Target: PepSY domain-containing protein

Target sequence: MKLTPLLLLIPLLSGAALADPQCTQADKSKWMSEADAQQQIKAMGYDIKKFKVTKTNCYEIYGWDKEKRKVEIYFDPTDLKKVKEEIDE

Starting nanobody binder (numbered sequentially, not by an antibody scheme): DVQLVESGGGLVQAGGSLRLSCAASGFTVSSYPMYWGRQAPGKGREWVSGISSNNGDAAYASSVKGRFTISRDNAKNTLYLQMNNLKPEDTALYYCAKLPDTVGGRNYWGQGTQVTVSS

Computed backbone of the complex, before any changes:
């Protein structure tokens, strides 16, 4: 009896580069408010250009860090843990 | 090991003052952003005040601005929350938290200290 090998799955190039991280499964009642989150993110040393709530339950910022580097950061909205950070140096 | 131990809570009458302390071990308080949070019975967690690493810039929730002051003493490796003009709605378990600077870093928080404000 001979088993035919399965198709090799080739990942789609466009999807891998654009995937947002999943940040939390917690109910929104457990989230820090958007206003409080932005105040704490600024207190962490970030200058916020844009703030977004993602479909994957993240608080995402575009802005600058303390060293004036452009950053894109995804935060868990329940505790502001950094889930993903990209720095444009 | 990172550890945070809150103290200074208690029973106080409305209009009174308390100072909460958060004694830290396993890290330097000035090296990480930190905050105070609180949780009242039957309610979710609420962010109260945050302090930046290094320069000590502070931020406050609108409900406490002008009444509460966050600070730290680097020599004692301790974070403080001075609470003045306390109101019954300030009644909660107060906890401090350490935020990481790195992706995937762990958040740490203590067990909390109870503040009860009687009218």
């Amino acid at each position: 009896m001979k088993l035919t090998p399965l198709l090799l799955l080739i990942p789609l190039l466009s999807g891998a580069a654009l995937a947002d991280p999943q940040c939390t499964q917690a109910d929104k009642s457990k989230w820090m408010s958007e206003a409080d989150a932005q105040q704490q993110i600024k207190a962490m040393g970030y200058d916020i250009k844009k703030f977004k709530v993602t479909k994957t339950n993240c608080y995402e910022i575009y802005g600058w860090d303390k060293e004036k580097r452009k950053v894109e950061i995804y935060f868990d909205p329940t505790d502001l843990k950094k889930v993903k950070e990209e720095i444009d140096e | 090991d990172v550890q945070l131990v809150e103290s200074g809570g208690g029973l106080v009458q409305a209009g009174g003052s308390l100072r909460l302390s958060c004694a830290a071990s396993g890290f330097t308080v000035s090296s990480y952003p930190m905050y105070w949070g609180r949780q009242a019975p039957g309610k979710g967690r609420e962010w109260v005040s945050g302090i930046s690493s290094n320069n000590g810039d502070a931020a406050y929730a609108s409900s406490v601005k002008g009444r509460f002051t966050i600070s730290r003493d680097n020599a004692k490796n301790t974070l403080y929350l001075q609470m003045n003009n306390l109101k019954p709605e300030d009644t909660a378990l107060y906890y401090c938290a350490k935020l990481p600077d790195t992706v995937g870093g762990r958040n740490y928080w203590g067990q909390g200290t109870q503040v009860t404000v009687s009218s």

All structures and binding outcomes here are computed predictions, not measurements.

## Design 1: position 54

What does p.Asn54Ile do in the binder's CDR2?

Result: Predicted binding is about the same, so the parent stays. Asn54 only grazes target Lys66, whereas the hydrophobic isoleucine rests against target Gly45 and Lys66. Binder Ser52 gains a hydrogen bond to the target's Ala43 backbone, while binder Asn107 stops packing against target Asp79.

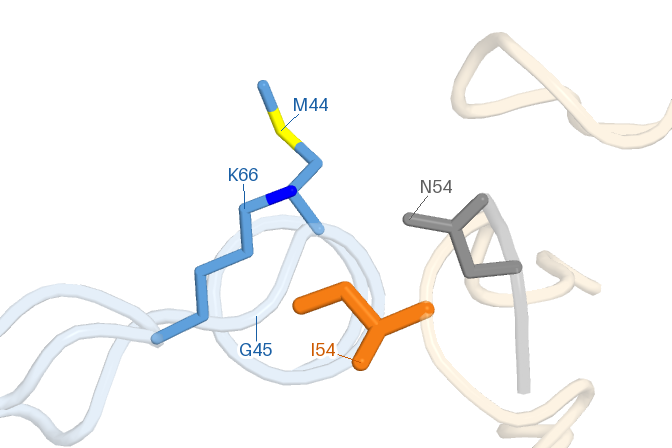
Close-up of p.Asn54Ile, with the old side chain gray, the new one orange, and target Met44, Gly45 and Lys66 blue. The close-ups each come from a single predicted structure, whose polar contacts are dashed; only those that persist from model to model count as bonds in the text.

## Design 2: position 99

How does p.Leu99Gln in CDR3 fare?

Result: It is predicted to leave binding unchanged and is not kept. Leucine lies against target Gln40, Met44 and Leu80. Glutamine retains the Met44 contact and hydrogen-bonds to Gln40, but binder Asn107 loses its bond to the target's Asp79 backbone. The gains and losses may cancel.

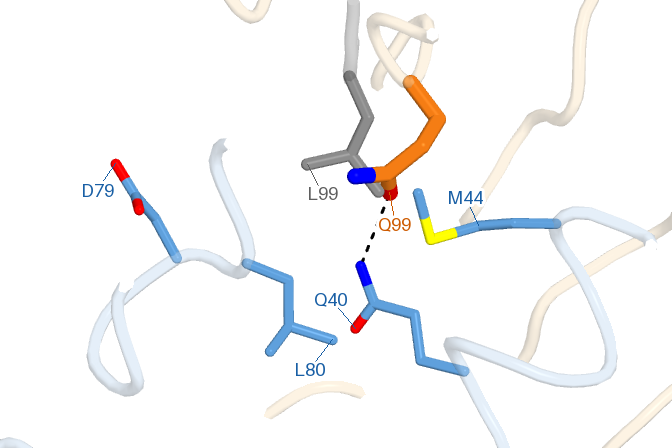
p.Leu99Gln beside target Gln40, Met44, Asp79 and Leu80.

## Design 3: position 102

Does removing a methyl group from CDR3 with p.Thr102Ser matter?

Result: Predicted binding holds level, and the parent remains. Both residues merely brush target Lys82, so the methyl group probably contributes little.

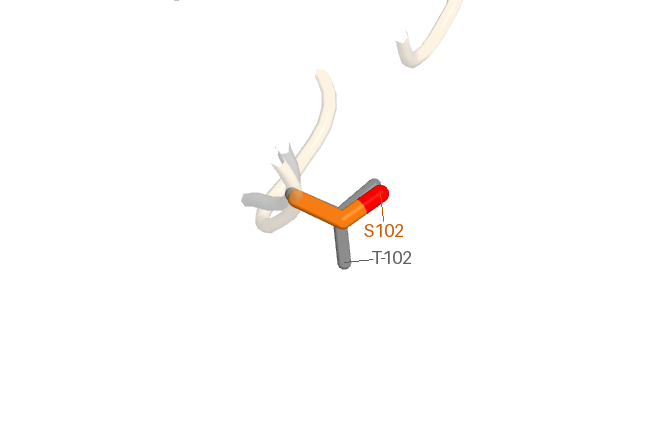
p.Thr102Ser, with no target residue close enough to draw.

## Design 4: position 53

What follows from p.Ser53Glu in CDR2?

Result: No real change in binding is predicted, so serine stays. Its hydrogen bond to target Lys66 becomes a salt bridge with glutamate, while binder Asn107 loses its bond to the target's Asp79 backbone. Charged groups must shed water to pair, which may offset their attraction.

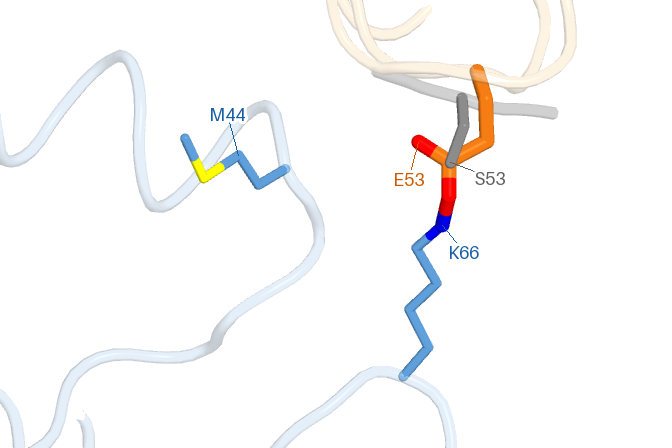
p.Ser53Glu with target Met44 and Lys66.

## Design 5: position 100

How does CDR3 respond to p.Pro100Ser?

Result: The mutation is predicted to improve binding, and this design becomes the parent. The contacts do not explain why, since neither residue touches the target steadily. Binder Leu99 even loses contact with target Leu80, and binder Asn107 loses its packing and side-chain hydrogen bond with target Asp79. Removing proline's rigid ring may let the loop settle more comfortably.

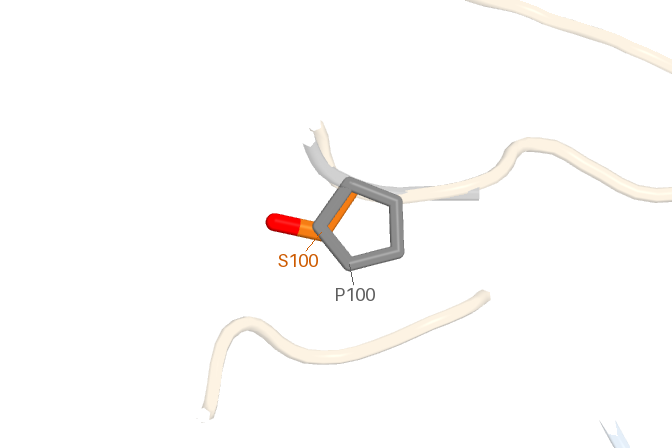
p.Pro100Ser, with no target residue near enough to show.

## Design 6: position 35

What is the effect of p.Tyr35Phe in CDR1?

Result: Modelled binding is essentially unaffected, and tyrosine is retained. Either aromatic ring sits against target Gln40, suggesting that the hydroxyl is dispensable.

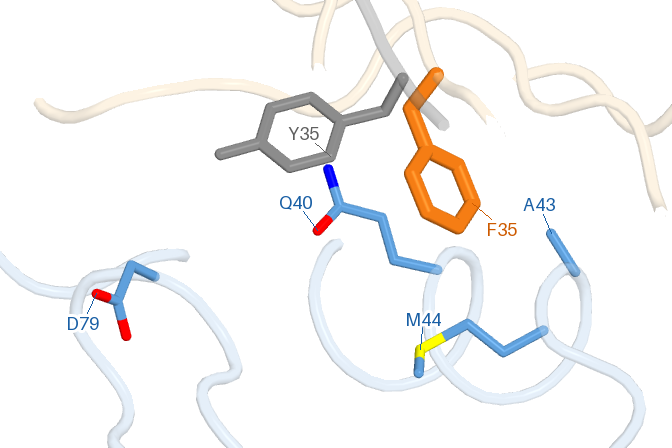
p.Tyr35Phe among target Gln40, Ala43, Met44 and Asp79.

## Design 7: position 51

What happens when p.Ile51Glu puts a charge in CDR2?

Result: The design matches the parent in predicted binding and is set aside. Both side chains scarcely reach target Ala43. Neighboring binder Ser52 gains a hydrogen bond to that residue's backbone and contact with target Met44, without evident benefit.

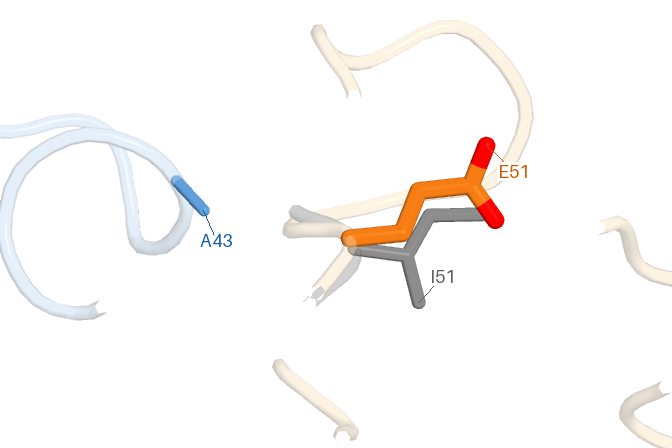
p.Ile51Glu near target Ala43.

## Design 8: position 107

What does p.Asn107Arg do in CDR3?

Result: It is predicted to impair binding, so the parent stands. Asparagine hydrogen-bonds to the backbone of target Asp79, whereas arginine packs against that residue and forms a salt bridge. The short amide's backbone bond seems to suit this spot better than a long, flexible side chain's charge pairing.

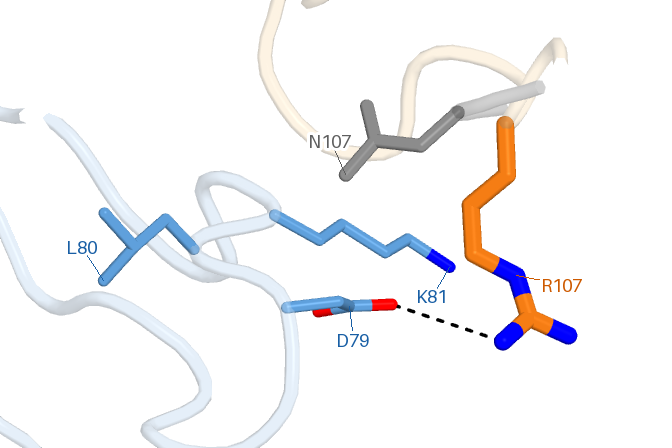
p.Asn107Arg beside target Asp79, Leu80 and Lys81.

## Design 9: positions 52 and 102

How does p.Ser52Leu + p.Thr102Asp, spanning CDR2 and CDR3, compare with the parent?

Result: Binding is predicted to be similar, and neither mutation is kept. Leucine adds target Met44 to serine's contact with target Ala43, while aspartate, like threonine, hardly meets target Lys82. Their separate effects cannot be told apart.

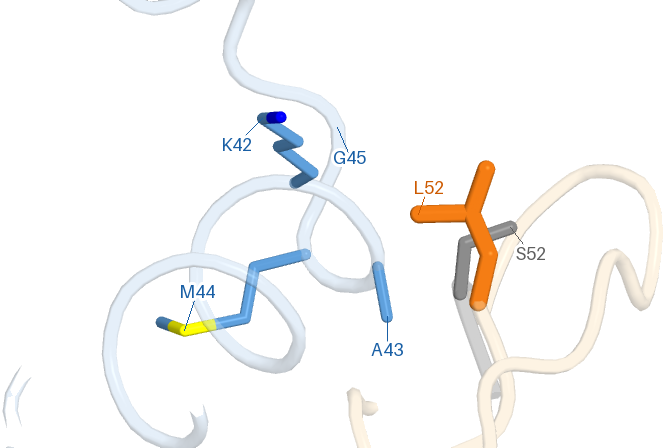
p.Ser52Leu with target Lys42, Ala43, Met44 and Gly45.

## Design 10: position 51

Does shortening a CDR2 side chain with p.Ile51Val make a difference?

Result: Not to predicted binding, so isoleucine stays. Isoleucine skims target Ala43, and valine skims target Gln40 and Ala43. As with glutamate, this side chain appears marginal to the interface.

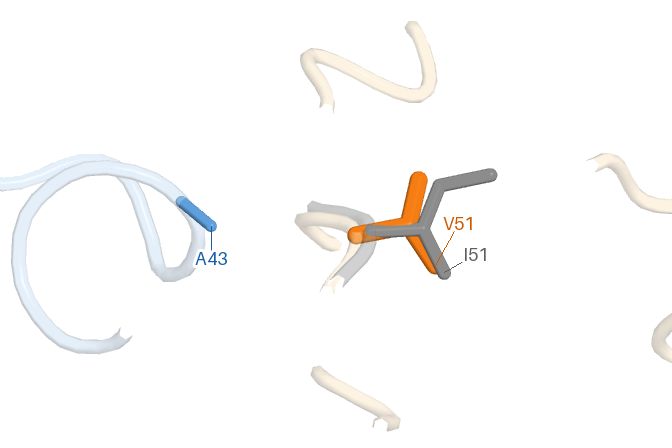
p.Ile51Val near target Ala43.

## Design 11: position 105

What comes of adding a side chain to CDR3 with p.Gly105Ile?

Result: The predicted effect on binding is neutral, and the parent is retained. Isoleucine makes only the same glancing contact with target Lys81 as glycine, so its bulk apparently finds little to engage.

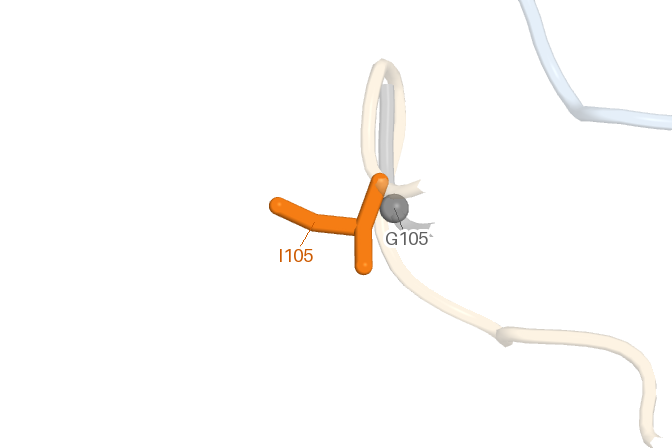
p.Gly105Ile, with no target residue within drawing range.

## Design 12: position 103

How does p.Val103Trp in CDR3 fare?

Result: It is predicted to impair binding severely and is dropped. Valine nestles against target Lys82, Val83, Lys84 and Glu85. With tryptophan, the binder cannot be placed reliably, so the new contacts are unknown. The large indole may not fit against this stretch of the target.

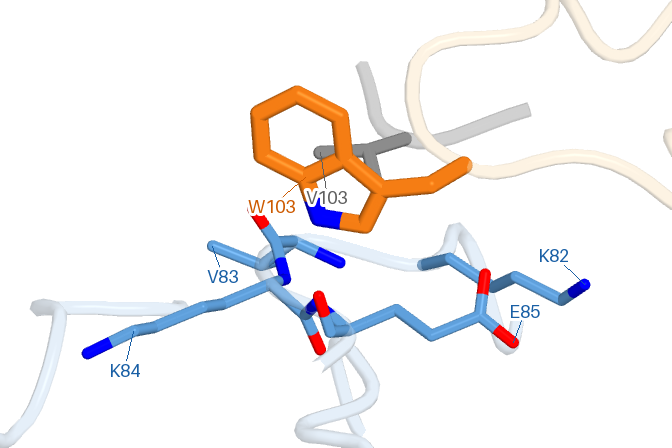
p.Val103Trp with target Lys82, Val83, Lys84 and Glu85.

## Design 13: position 54

What does an aromatic ring do in CDR2, as p.Asn54Phe?

Result: Predicted binding barely moves, and asparagine remains. In this parent, Asn54 already lies against target Lys66, as does phenylalanine. Binder Ser53 loses its hydrogen bond to that lysine while binder Ser52 gains one to the target's Ala43 backbone, possibly an even trade.

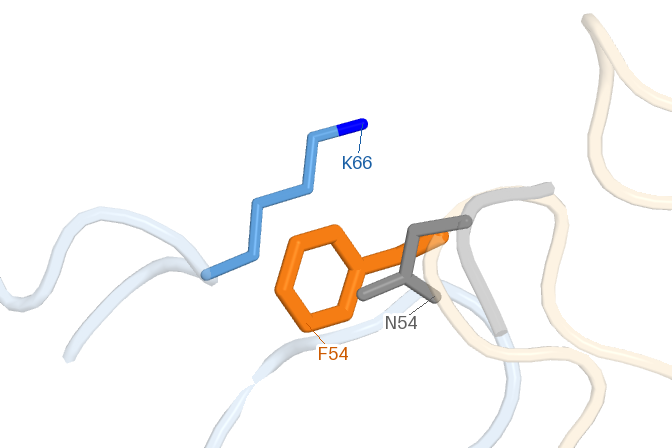
p.Asn54Phe beside target Lys66.

## Design 14: position 99

What does p.Leu99Gln do now that CDR3 carries Ser100?

Result: This time it is predicted to improve binding, giving a new parent. Leucine packs against target Gln40 and Met44. Glutamine keeps the Met44 contact and hydrogen-bonds to Gln40 and to the backbone of target Asp79 and Leu80. Those backbone bonds are absent in Design 2, so replacing binder Pro100 plausibly lets the amide reach them. A mutation's value can depend on its neighbors.

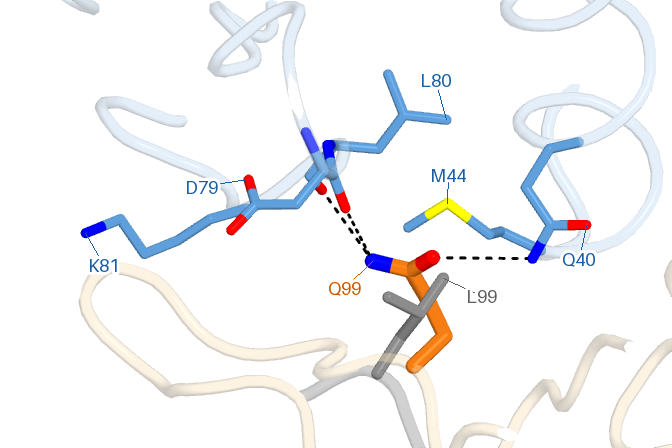
p.Leu99Gln among target Gln40, Met44, Asp79, Leu80 and Lys81.

## Design 15: position 100

What follows from p.Ser100Val in CDR3?

Result: Binding is expected to stay about the same, so serine is kept. Both residues only brush target Met44. Binder Gln99 loses its bond to the target's Asp79 backbone and binder Val103 loses contact with target Glu85, at no apparent cost.

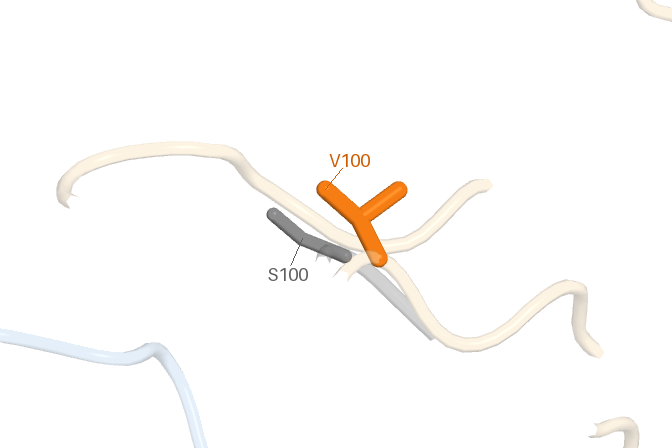
p.Ser100Val, with no target residue close enough to appear.

## Design 16: position 59

What is the effect of p.Ala59Gly in CDR2?

Result: Predicted binding improves, and the mutation is carried forward. Alanine's methyl group rests on target Gln39, which glycine hardly touches, so the contacts do not account for the gain. Glycine's small size or backbone freedom may ease the fit against the target helix.

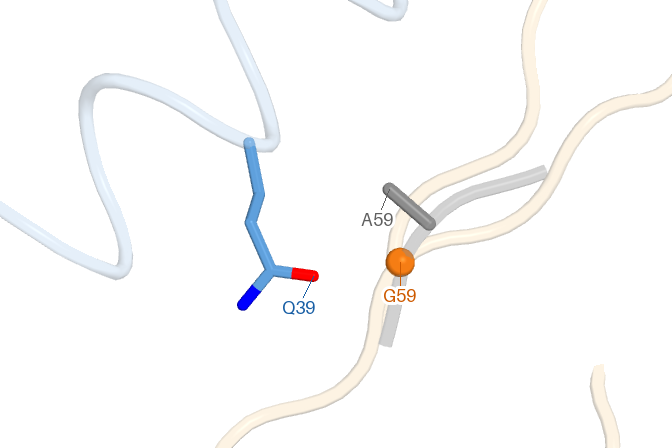
p.Ala59Gly next to target Gln39.

## Design 17: positions 59 and 99

How does p.Gly59Trp + p.Gln99Tyr, in CDR2 and CDR3, fare?

Result: The pair is predicted to impair binding greatly, and the parent stays. Tryptophan spreads over target Gln39, Lys42 and Ala43, where glycine only grazes Gln39. Tyrosine lies against target Gln40, Met44 and Leu80 but lacks glutamine's hydrogen bonds. Lost polar pairing, added bulk or both could be responsible.

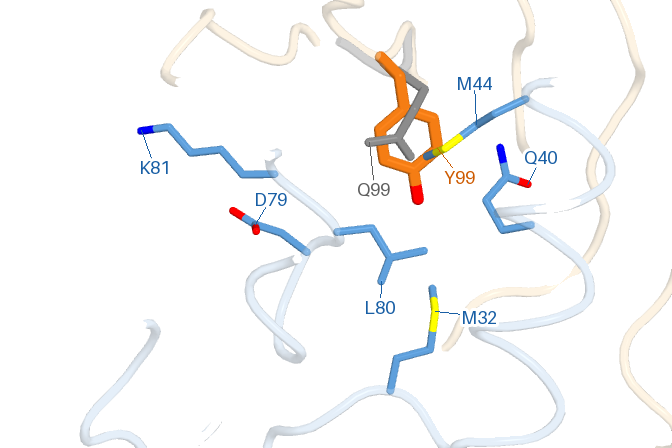
p.Gln99Tyr with target Met32, Gln40, Met44, Asp79, Leu80 and Lys81.

## Design 18: positions 103 and 105

What does p.Val103Ile + p.Gly105Gln do in CDR3?

Result: Together they are predicted to improve binding, and both enter the parent. Isoleucine keeps valine's contacts with target Lys82 and Glu85 but not Lys84, while glutamine, like glycine, scarcely meets target Lys81. Nearby, binder Asp101 gains packing with target Met44, a hydrogen bond to target Tyr46 and a salt bridge with target Lys82. A subtle loop shift may explain the gain, though neither mutation can be credited alone.

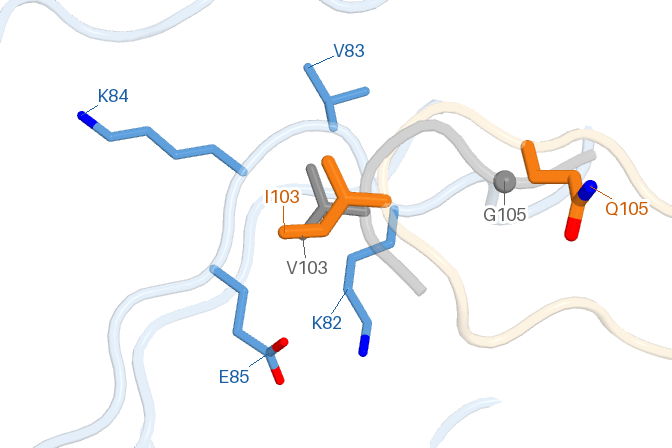
p.Val103Ile + p.Gly105Gln beside target Lys82, Val83, Lys84 and Glu85.

## Design 19: positions 35 and 50

What happens with p.Tyr35Arg + p.Gly50Pro, in CDR1 and CDR2?

Result: Predicted binding is sharply impaired, and both are discarded. In the parent, Tyr35 leans on target Gln40 and Gly50 just reaches it. The mutant yields no trustworthy arrangement from which to read contacts. Swapping a ring for a charge, straining the backbone with proline, or both may be the cause.

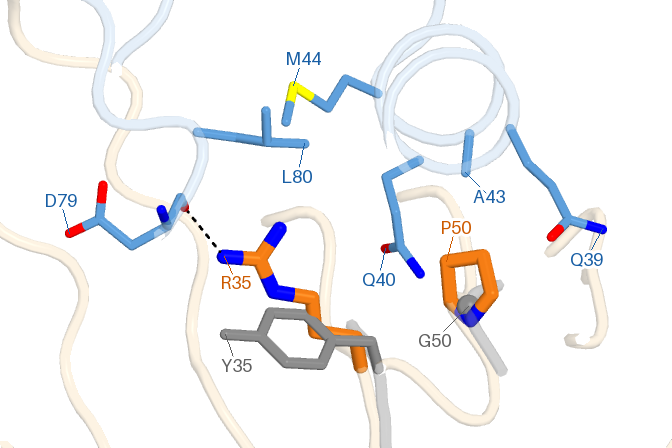
p.Tyr35Arg + p.Gly50Pro with target Gln39, Gln40, Ala43, Met44, Asp79 and Leu80.

## What the predictions favor

The best design overall is Design 18: DVQLVESGGGLVQAGGSLRLSCAASGFTVSSYPMYWGRQAPGKGREWVSGISSNNGDAGYASSVKGRFTISRDNAKNTLYLQMNNLKPEDTALYYCAKQSDTIGQRNYWGQGTQVTVSS

It carries p.Ala59Gly + p.Leu99Gln + p.Pro100Ser + p.Val103Ile + p.Gly105Gln and is predicted to bind far better than the starting nanobody, with a confidently modelled interface.

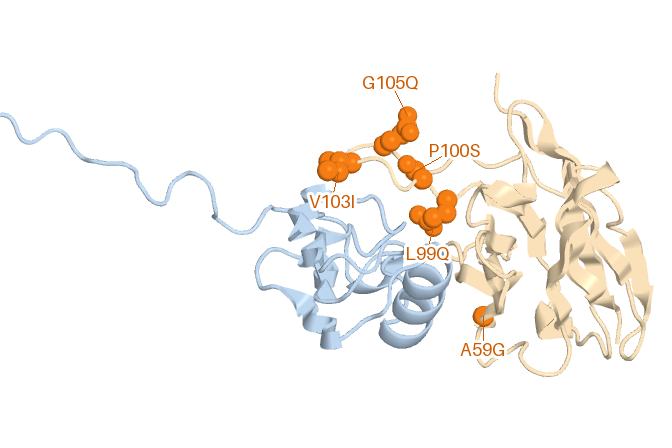
The final complex, with the target pale blue, the binder pale orange and side chains that differ from the start as orange spheres.

Along the target helix, the predictions favor ring-shaped and small binder side chains. Framework Trp47 covers target Met32, Asp36, Gln39 and Gln40 and hydrogen-bonds to the last. An aromatic ring at binder position 35 meets target Gln40, while binder Pro33 and Ser52 meet target Met44 and Ala43, respectively. Glycine is preferred at 59, beside the backbone bond from binder Tyr60 to target Gln39.

In CDR3, they favor well-placed polar groups. Binder Gln99, with serine or valine rather than proline next to it, links target Gln40 to the target's Asp79 backbone, which binder Asn107 also bonds. Binder Asp101 engages target Tyr46 and Lys82, binder Gly104 pairs backbone to backbone with that lysine, and binder Arg106 forms salt bridges with target Asp76 and Asp79. Binder position 103 suits a medium, branched hydrophobic side chain.

The mutations tried at binder positions 51 to 54 and 102 make little predicted difference. The predictions disfavor tryptophan at 103, arginine at 107, and the binder pairs Trp59 with Tyr99 and Arg35 with Pro50.